Biochemist: The target is the type IV pilus biogenesis/stability protein PilW: MTRCPRSPGLTQAPAVAVLLGTLWLAGCASQAGPFNGGEENPGDAYTQLGIAYLERGNLQRAMSSLDRALQMAPDDAEALQAMAMVYQRQGESELADETFRRALDADTDFTRARNNYAAFLYDRGRIREACDQLEQATRDTQYANRAQLFANLGQCQRELGDLDAARASLTRAQAIDPRSARSYFTLAELEHAQGNHARARNQLEGFMRLAGTSPAALLLARDIARAEGDQAAAAFYTEQLDAANGAP

The starting nanobody, numbered sequentially along its chain, is: DVQLVESGGGLVHPGGSLRLSCAASGRTSGIRATGWFRQAPGKDREFVAAIERHNGIKYYADSVQGRFTISRDNDKNSVYLQMNSLKPEDTAVYYCAAYRSKLPALYAESFDYWGRGTQVTVSS

Predicted structure:
């Protein structure tokens, strides 16, 4: 029952009603129209509408649509995840937390919701819980942007103070997507803070090749150059910082 | 409490260029990243590009990599999207969006603030 949902509920409503008329009697209930699930029910339409409003920042209409979806299907993980996001933006942290957990109880393999829940936890200073969710999320080898999950995990582990794990996670993100600029920058910061200045420089050079220079990157490059005793490089990056800031 | 206003959309021939601007106002100090989504008729809203406020990390969708450049002007509290080598497939409404989360997710539902959009049309 997990084939792609029917595009418009309009097109499928008459067909579903007619079709399910053939489940008469026999077999008893197993093919009744009230299931099946994601293919056809009006709750799916309200879920998609609520998600669309959420993506536009219209929290009131998102909530109304998702309330109707959840009246029809109280354990729909996608609707629960979207409602948790609504609560989060309303500042209803306890409701958001509870609703995220319900979404993940309803679908333990819902990687997108797990990543969103981790971000919610992280933003509230619940760092260990965020890292635990991200560790589970990174196990999904089918996830399209898995490098981002590992980069998030590495950032989380660095905040937790688990620097060996952070390095491993960020290195894994680079292996999955060598063009993930974020992983290079975060690794450069981590290596520099640990006194590994040559490794920090190599990572930051990789970042600048991918994303160009920024005040933050130039500052880090200057600091790394100073720590390595490379006065010419430090002066070079100082000059670029002054030009970027438009100093008189 | 944050308002995002897009400008710079218009009609352009294939191969041409446009520069979109997004000016932010209100309580912007909590914004971690600003970026662009687009929505073509009959399609879902799709991520285009984003730039982080603190470290300047840039993200691009594969479909625009190498053709579009995102940049930030902190003095004007503005984010720009330079769009080069435009194709008819780039025709869409372009939305400025911003988020506050410390862990980037780059899903549309992760963005807290949205502009009203600006039309970009690429046609002969």
């Amino acid at each position: 029952m997990t084939r792609c949902p029917r595009s418009p509920g309009l097109t499928q409503a008459p067909a579903v009603a007619v079709l399910l008329g053939t489940l008469w009697l026999a077999g008893c209930a197993s093919q009744a129209g009230p299931f099946n699930g994601g293919e056809e029910n009006p709750g799916d339409a309200y879920t998609q509408l609520g998600i669309a409003y959420l993506e536009r920042g219209n929290l009131q209409r998102a909530m109304s649509s998702l309330d109707r979806a959840l009246q029809m299907a109280p354990d729909d993980a996608e609707a629960l995840q979207a409602m948790a996001m609504v609560y989060q933006r309303q500042g209803e942290s306890e409701l958001a937390d509870e609703t995220f957990r319900r979404a993940l109880d309803a679908d333990t393999d819902f990687t997108r919701a797990r990543n969103n829940y981790a971000a919610f936890l992280y933003d509230r200073g619940r760092i260990r819980e965020a890292c635990d969710q991200l560790e589970q999320a990174t196990r999904d080898t089918q996830y399209a942007n898995r490098a981002q999950l590992f980069a998030n995990l590495g950032q989380c582990q660095r905040e937790l103070g688990d620097l060996d794990a952070a390095r491993a996670s960020l290195t894994r993100a680079q292996a999955i997507d060598p063009r993930s600029a974020r992983s290079y920058f975060t690794l450069a910061e981590l290596e520099h803070a640990q006194g590994n200045h040559a490794r920090a420089r190599n990572q930051l050079e990789g970042f600048m090749r991918l994303a160009g220079t920024s005040p933050a990157a130039l500052l880090l490059a200057r600091d790394i150059a100073r720590a390595e005793g490379d006065q010419a490089a430090a002066a070079f990056y100082t000059e670029q910082l002054d030009a970027a800031n438009g100093a008189p | 409490d944050v308002q995002l206003v897009e400008s710079g959309g218009g009609l352009v021939h294939p191969g041409g260029s446009l520069r979109l601007s997004c000016a932010a106002s209100g309580r912007t100090s909590g914004i971690r990243a600003t970026g662009w989504f687009r929505q073509a008729p009959g399609k879902d809203r799709e991520f285009v590009a984003a730039i982080e406020r603190h470290n300047g990390i840039k993200y691009y969708a594969d479909s625009v990599q190498g053709r579009f450049t995102i940049s930030r002007d902190n003095d004007k509290n503005s984010v720009y999207l330079q769009m080069n080598s435009l194709k008819p497939e780039d025709t869409a409404v372009y939305y400025c969006a911003a988020y506050r989360s410390k862990l980037p997710a780059l899903y549309a539902e992760s963005f807290d603030y949205w502009g009203r959009g600006t039309q970009v049309t690429v046609s002969s």

Structural biologist: All structures and binding outcomes here are computed predictions, not laboratory measurements.

Biochemist: What happens when the binder's glycine 56, in CDR2, goes to tyrosine?

Structural biologist: The glycine only grazes the target's Ser214. The replacement is predicted to boost binding, and this candidate becomes the reference. Tyrosine lies against both Ser214 and Pro215, so its ring probably covers surface that glycine, lacking a side chain, leaves bare.

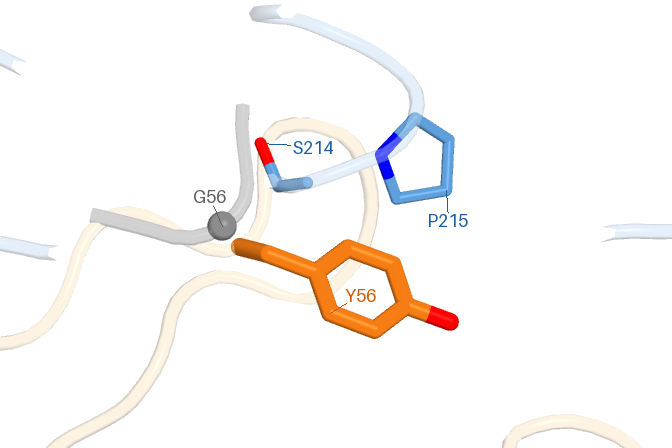
Glycine 56 to tyrosine near the target's Ser214 and Pro215, with the old residue gray, the new one orange and target residues blue. Dashes in these pictures mark polar contacts in a single prediction; the text counts only contacts that most of the models share.

Biochemist: In CDR3, what about leucine 103 to glutamate together with alanine 105 to leucine?

Structural biologist: Leu103 nestles against the target's Ala119, Tyr122, Asn152 and Gln155, while Ala105 brushes its Asn115, Asn116 and Gln148. This candidate is a far poorer predicted binder, so the reference stays. No reliable binding arrangement emerges. Burying a charge where leucine sat could be costly, but the two replacements cannot be judged separately.

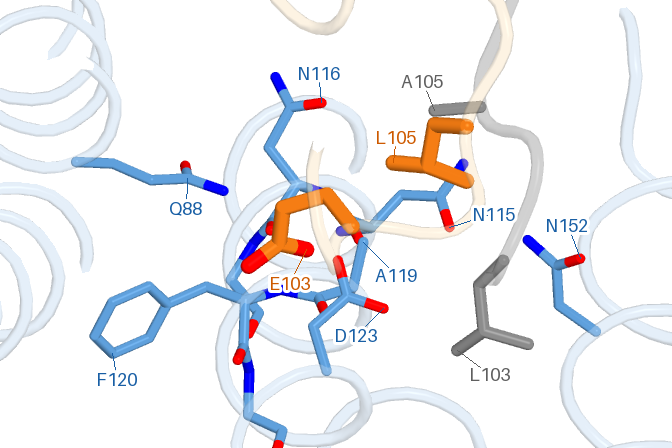
Leucine 103 to glutamate and alanine 105 to leucine, overlaid on the reference pose near the target's Asn115, Ala119 and Asn152.

Biochemist: And leucine 103 to tryptophan alone?

Structural biologist: That removes the same leucine from between the target's Ala119, Tyr122, Asn152 and Gln155. The modelled interaction gets much weaker, and we keep leucine. The binder's placement becomes uncertain. Tryptophan is hydrophobic too, so I suspect the site needs a particular size and shape.

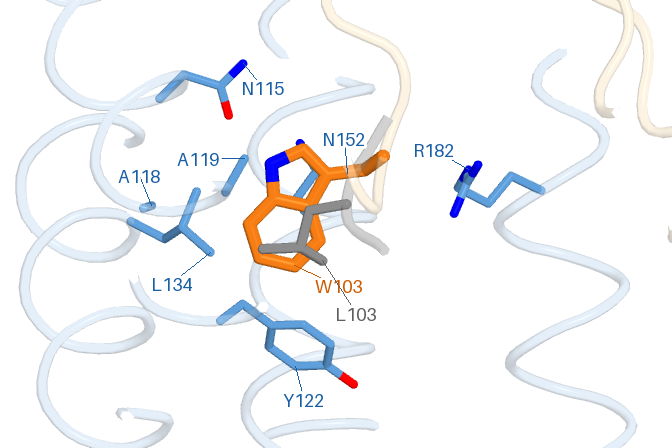
Leucine 103 to tryptophan among the target's Ala119, Tyr122 and Asn152.

Biochemist: How does alanine 105 to isoleucine fare?

Structural biologist: Alanine makes only glancing contact with the target's Asn115, Asn116 and Gln148. The replacement is predicted to stabilize the complex and joins Tyr56 in the reference. Isoleucine rests against the target's Asn115 and Ala119, apparently filling room along that helix which a methyl group cannot.

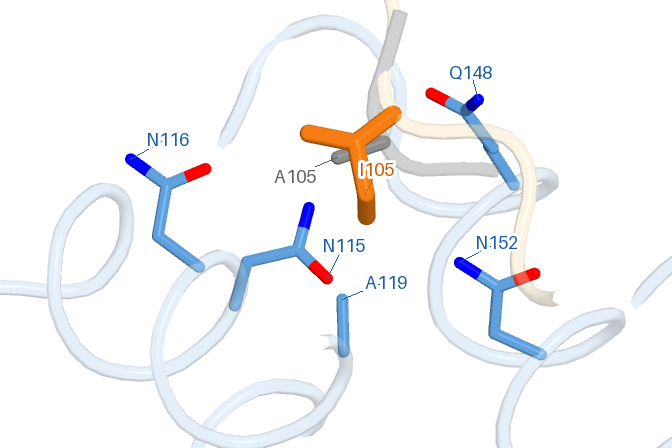
Alanine 105 to isoleucine beside the target's Asn115, Asn116 and Ala119.

Biochemist: Suppose we combine tyrosine 107 to valine with glutamate 109 to threonine, both in CDR3.

Structural biologist: Tyr107 lies against the target's Arg112, Asn115, Asn116 and Tyr143, hydrogen bonding to Asn115 and Tyr143. Glu109 forms a salt bridge with the target's Arg112, hydrogen bonds to Asn116 and, through its backbone, Arg89, and touches Leu54 and Met85, though it sits near the like-charged Glu55.

The candidate is predicted to bind far more weakly and is dropped. Valine makes no lasting contact, threonine merely leans on the target's Leu54 and Glu55, and the binder's Ile105 trades Ala119 for Asn116. Losing the polar network is the likely cause, though each replacement's share is unknown.

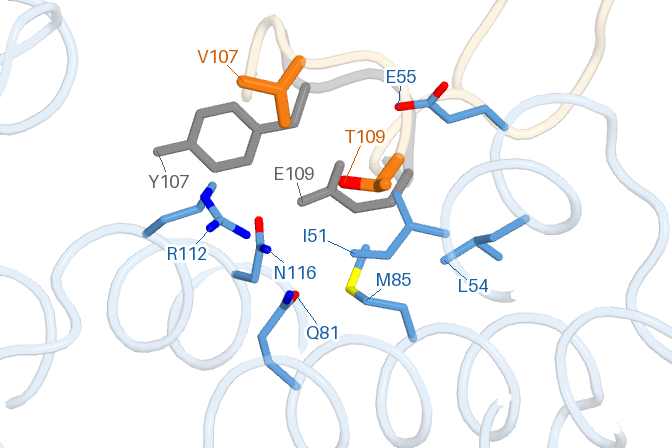
Tyrosine 107 to valine and glutamate 109 to threonine near the target's Leu54, Glu55, Arg112 and Asn116.

Biochemist: What do you see for isoleucine 57 to leucine, in CDR2, plus leucine 103 to lysine?

Structural biologist: Ile57 contacts the target's Arg182 and Phe207, and Leu103 occupies its site by Ala119 and Tyr122. The pair is predicted to diminish binding sharply, leaving the reference unchanged. There is no trustworthy pose to inspect. Every candidate lacking Leu103 has fared this way, so I suspect the lysine, but the replacement at 57 may contribute.

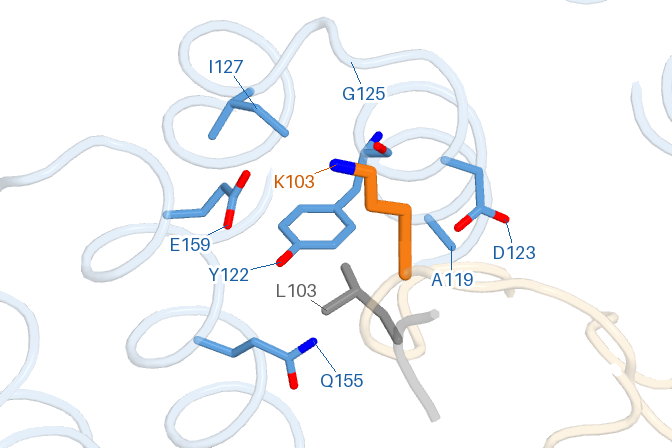
Leucine 103 to lysine, overlaid on the reference pose near the target's Ala119, Tyr122 and Gln155.

Biochemist: Then leucine 106 to glycine, in CDR3?

Structural biologist: Leu106 rests on the target's Gln148. The replacement is predicted to destabilize the complex severely and is not kept. The binder no longer finds a well-defined position. That contact alone hardly explains so large an effect; perhaps leucine also braces CDR3, which glycine would loosen.

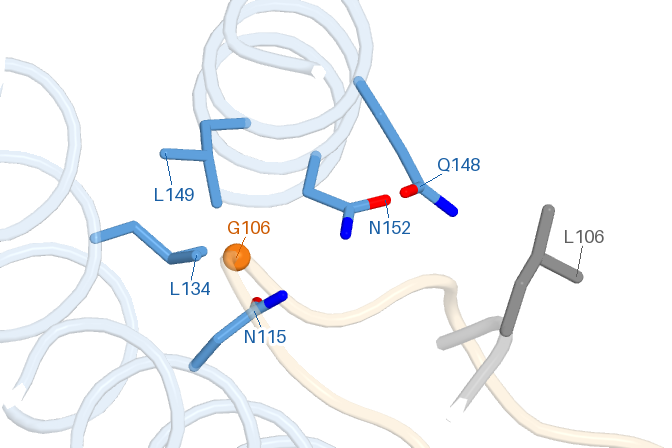
Leucine 106 to glycine, overlaid on the reference pose near the target's Gln148 and Asn152.

Biochemist: How about isoleucine 105 to glycine with tyrosine 107 to methionine?

Structural biologist: Ile105 covers the target's Asn115 and Ala119, and Tyr107 supplies its ring contacts and hydrogen bonds to Asn115 and Tyr143. The modelled interaction gets far weaker, so both original residues stay.

Glycine has no persistent partner, and methionine just skims the target's Tyr143 and Asn145. The binder also moves: its Ala108 leaves the target's Glu55, and its framework Arg45 swaps a hydrogen bond to that residue's backbone for a salt bridge. Such new contacts apparently cannot offset the combined loss of two well-seated side chains.

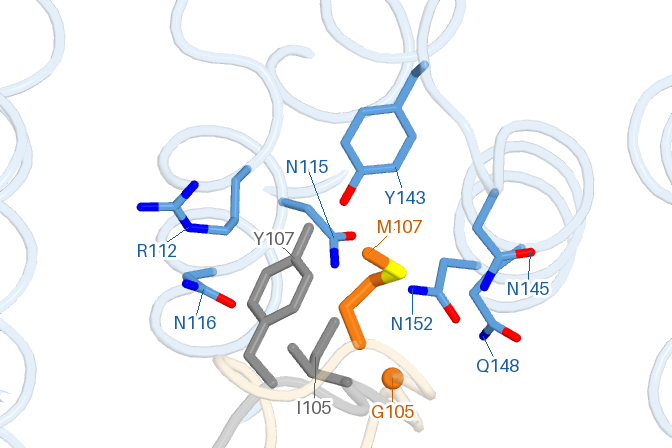
Isoleucine 105 to glycine and tyrosine 107 to methionine near the target's Asn115, Tyr143 and Asn145.

Biochemist: What does leucine 106 to isoleucine do?

Structural biologist: Again the starting point is leucine against the target's Gln148. This is a poorer predicted binder, and the reference holds. Isoleucine only brushes the target's Asn145 and Gln148, and the binder's Pro104 loses its backbone hydrogen bond to Asn152. Taken with the glycine result, this suggests that leucine's shape supports the loop, and that branching nearer the backbone does so less well.

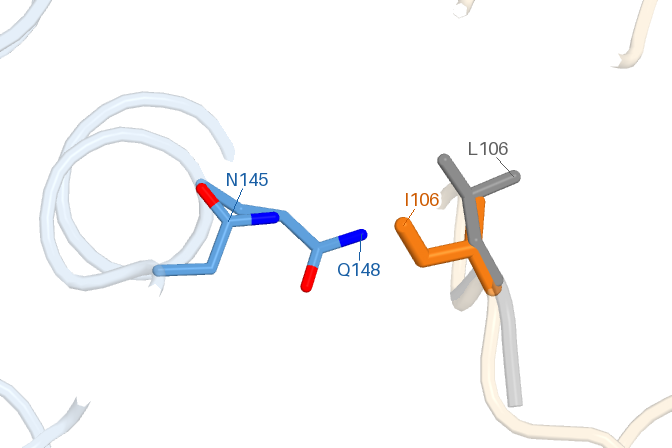
Leucine 106 to isoleucine beside the target's Asn145 and Gln148.

Biochemist: Consider asparagine 55 to leucine, in CDR2, with phenylalanine 111 to alanine, in CDR3.

Structural biologist: Both use backbone hydrogen bonds, Asn55 to the target's Ser214 and Phe111 to its Arg89. The candidate is predicted to bind more tightly, and both replacements enter the reference.

Leu55 gives up the Ser214 bond but settles against the target's Phe185 and Phe207, a natural match for a hydrophobic side chain. Ala111 keeps the Arg89 bond, and the binder's Asp112 gains a backbone bond there as Glu109 loses one. The binder's Pro104 also loses its bond to Asn152, and Tyr107 its packing with Tyr143. The aromatic patch plausibly explains the gain, but neither replacement is seen alone.

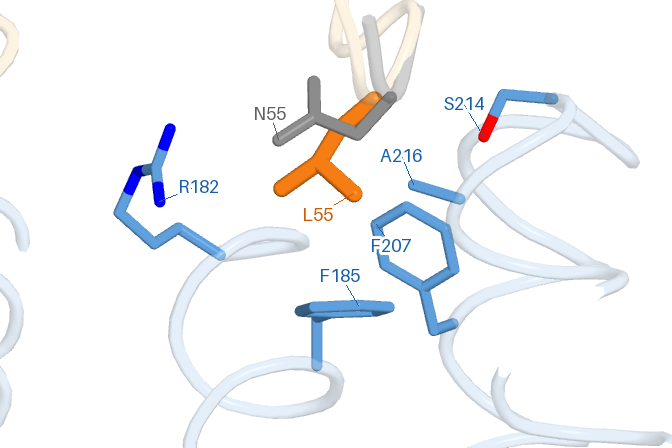
Asparagine 55 to leucine near the target's Phe185, Phe207 and Ser214.

Biochemist: And tyrosine 59 to asparagine, in CDR2, alongside serine 110 to lysine, in CDR3?

Structural biologist: Both touch the target lightly, Tyr59 at Gln148 and Ser110 at Met85 and Asn116. The pair is predicted to diminish binding and is set aside. Asparagine holds no regular contact, while lysine lies more fully against Met85 and Asn116. These contacts do not explain the decline or show which replacement causes it.

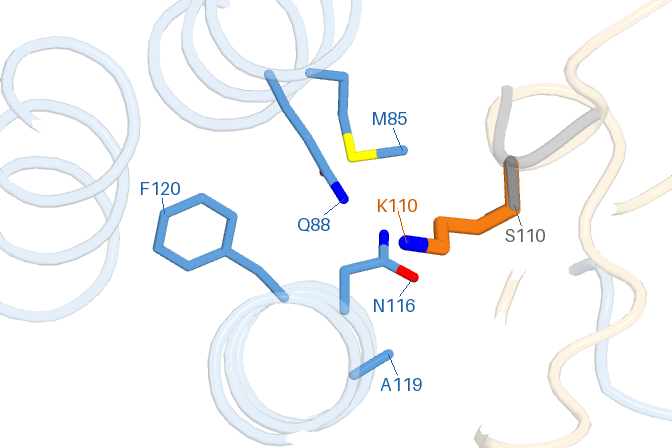
Serine 110 to lysine beside the target's Met85 and Asn116.

Biochemist: What about tyrosine 107 to proline?

Structural biologist: In the reference, Tyr107 sits against the target's Arg112, Asn115 and Asn116 and hydrogen bonds to Asn115 and Tyr143. Proline is predicted to destabilize the complex greatly, so tyrosine remains.

Proline only grazes the target's Asn145, and the binder repositions. Its Pro104 and Leu106 gain backbone bonds, but its Glu109 loses Met85 and Asn116, and Ala108 loses Glu55. Like valine and methionine, proline lacks the ring and hydroxyl that seem to anchor this stretch, and it may also distort the backbone.

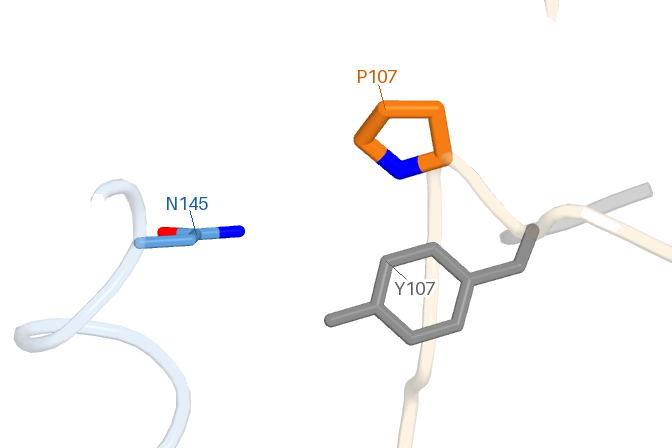
Tyrosine 107 to proline near the target's Asn145, with the earlier binder overlaid on the new pose.

Biochemist: How does alanine 111 to tyrosine compare?

Structural biologist: Alanine contributes a backbone hydrogen bond to the target's Arg89. With tyrosine the modelled interaction gets weaker, so we retain alanine. That bond survives, and the binder's Pro104 even regains its bond to Asn152, so the contacts offer no explanation. A large ring may simply suit this part of the loop less well.

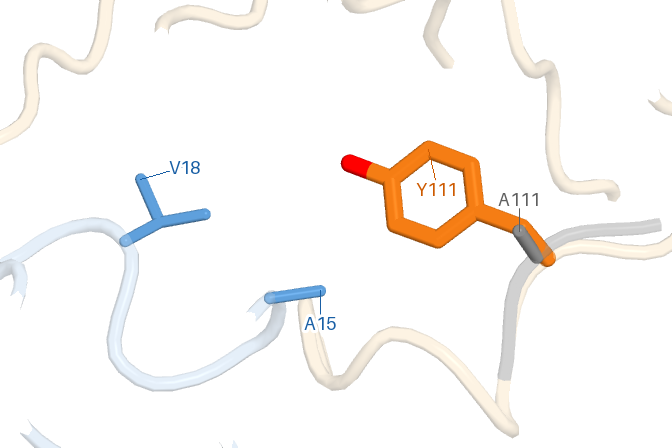
Alanine 111 to tyrosine, shown with the target's Ala15 and Val18.

Biochemist: And glutamate 109 to tryptophan?

Structural biologist: Glu109 touches the target's Met85, pairs with its Arg112 and hydrogen bonds to its Asn116. The candidate is predicted to bind much more weakly, and the reference stands. Tryptophan spreads over the target's Leu54, Glu55, Gln81, Met85 and Arg112, but the salt bridge and hydrogen bond vanish, as does the bond from the binder's Tyr107 to Asn115. As with threonine, nonpolar contact seems no substitute for a well-placed carboxylate.

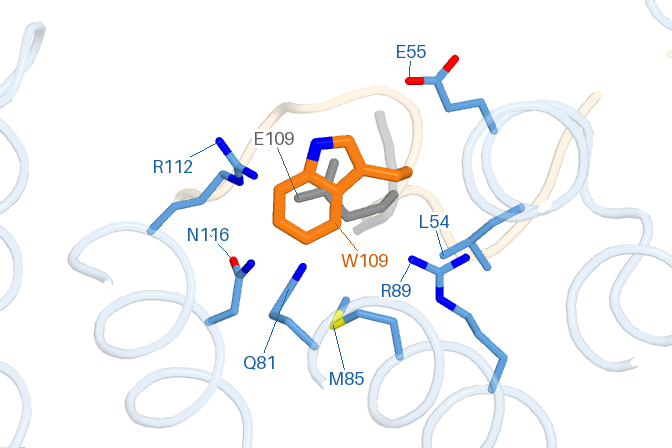
Glutamate 109 to tryptophan among the target's Leu54, Met85, Arg112 and Asn116.

Biochemist: Which design comes out best overall?

Structural biologist: The one carrying asparagine 55 to leucine, glycine 56 to tyrosine, alanine 105 to isoleucine and phenylalanine 111 to alanine. It is a far better predicted binder than the start, with a confidently modelled interface.

Its sequence is: DVQLVESGGGLVHPGGSLRLSCAASGRTSGIRATGWFRQAPGKDREFVAAIERHLYIKYYADSVQGRFTISRDNDKNSVYLQMNSLKPEDTAVYYCAAYRSKLPILYAESADYWGRGTQVTVSS

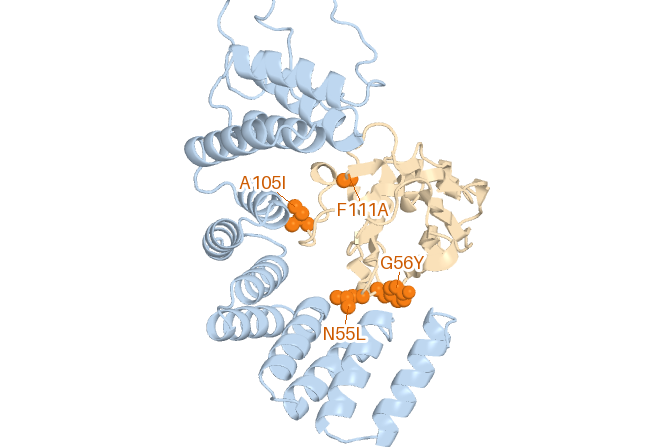
The final complex, with the target pale blue, the binder pale orange and side chains that differ from the start as orange spheres.

Biochemist: So what does PilW want from a binder?

Structural biologist: In CDR3, the predictions favor Leu103 against the target's Ala119 and Tyr122, Ile105 along its Asn115 helix, and Leu106, possibly as loop support. They favor an aromatic hydrogen bonder, Tyr107, reaching the target's Asn115 and Tyr143, and an acid, Glu109, meeting its Arg112 and Asn116. Position 111 binds the target's Arg89 through the backbone, and alanine is preferred to tyrosine there.

In CDR2, they favor hydrophobic cover: Leu55 and Ile57 on the patch around the target's Phe207, and Tyr56 over its Pro215. They argue against extra bulk, and probably charge, at binder position 103, against shrinking or rebranching Leu106, and against trading the polar bonds at 107 and 109 for packing alone.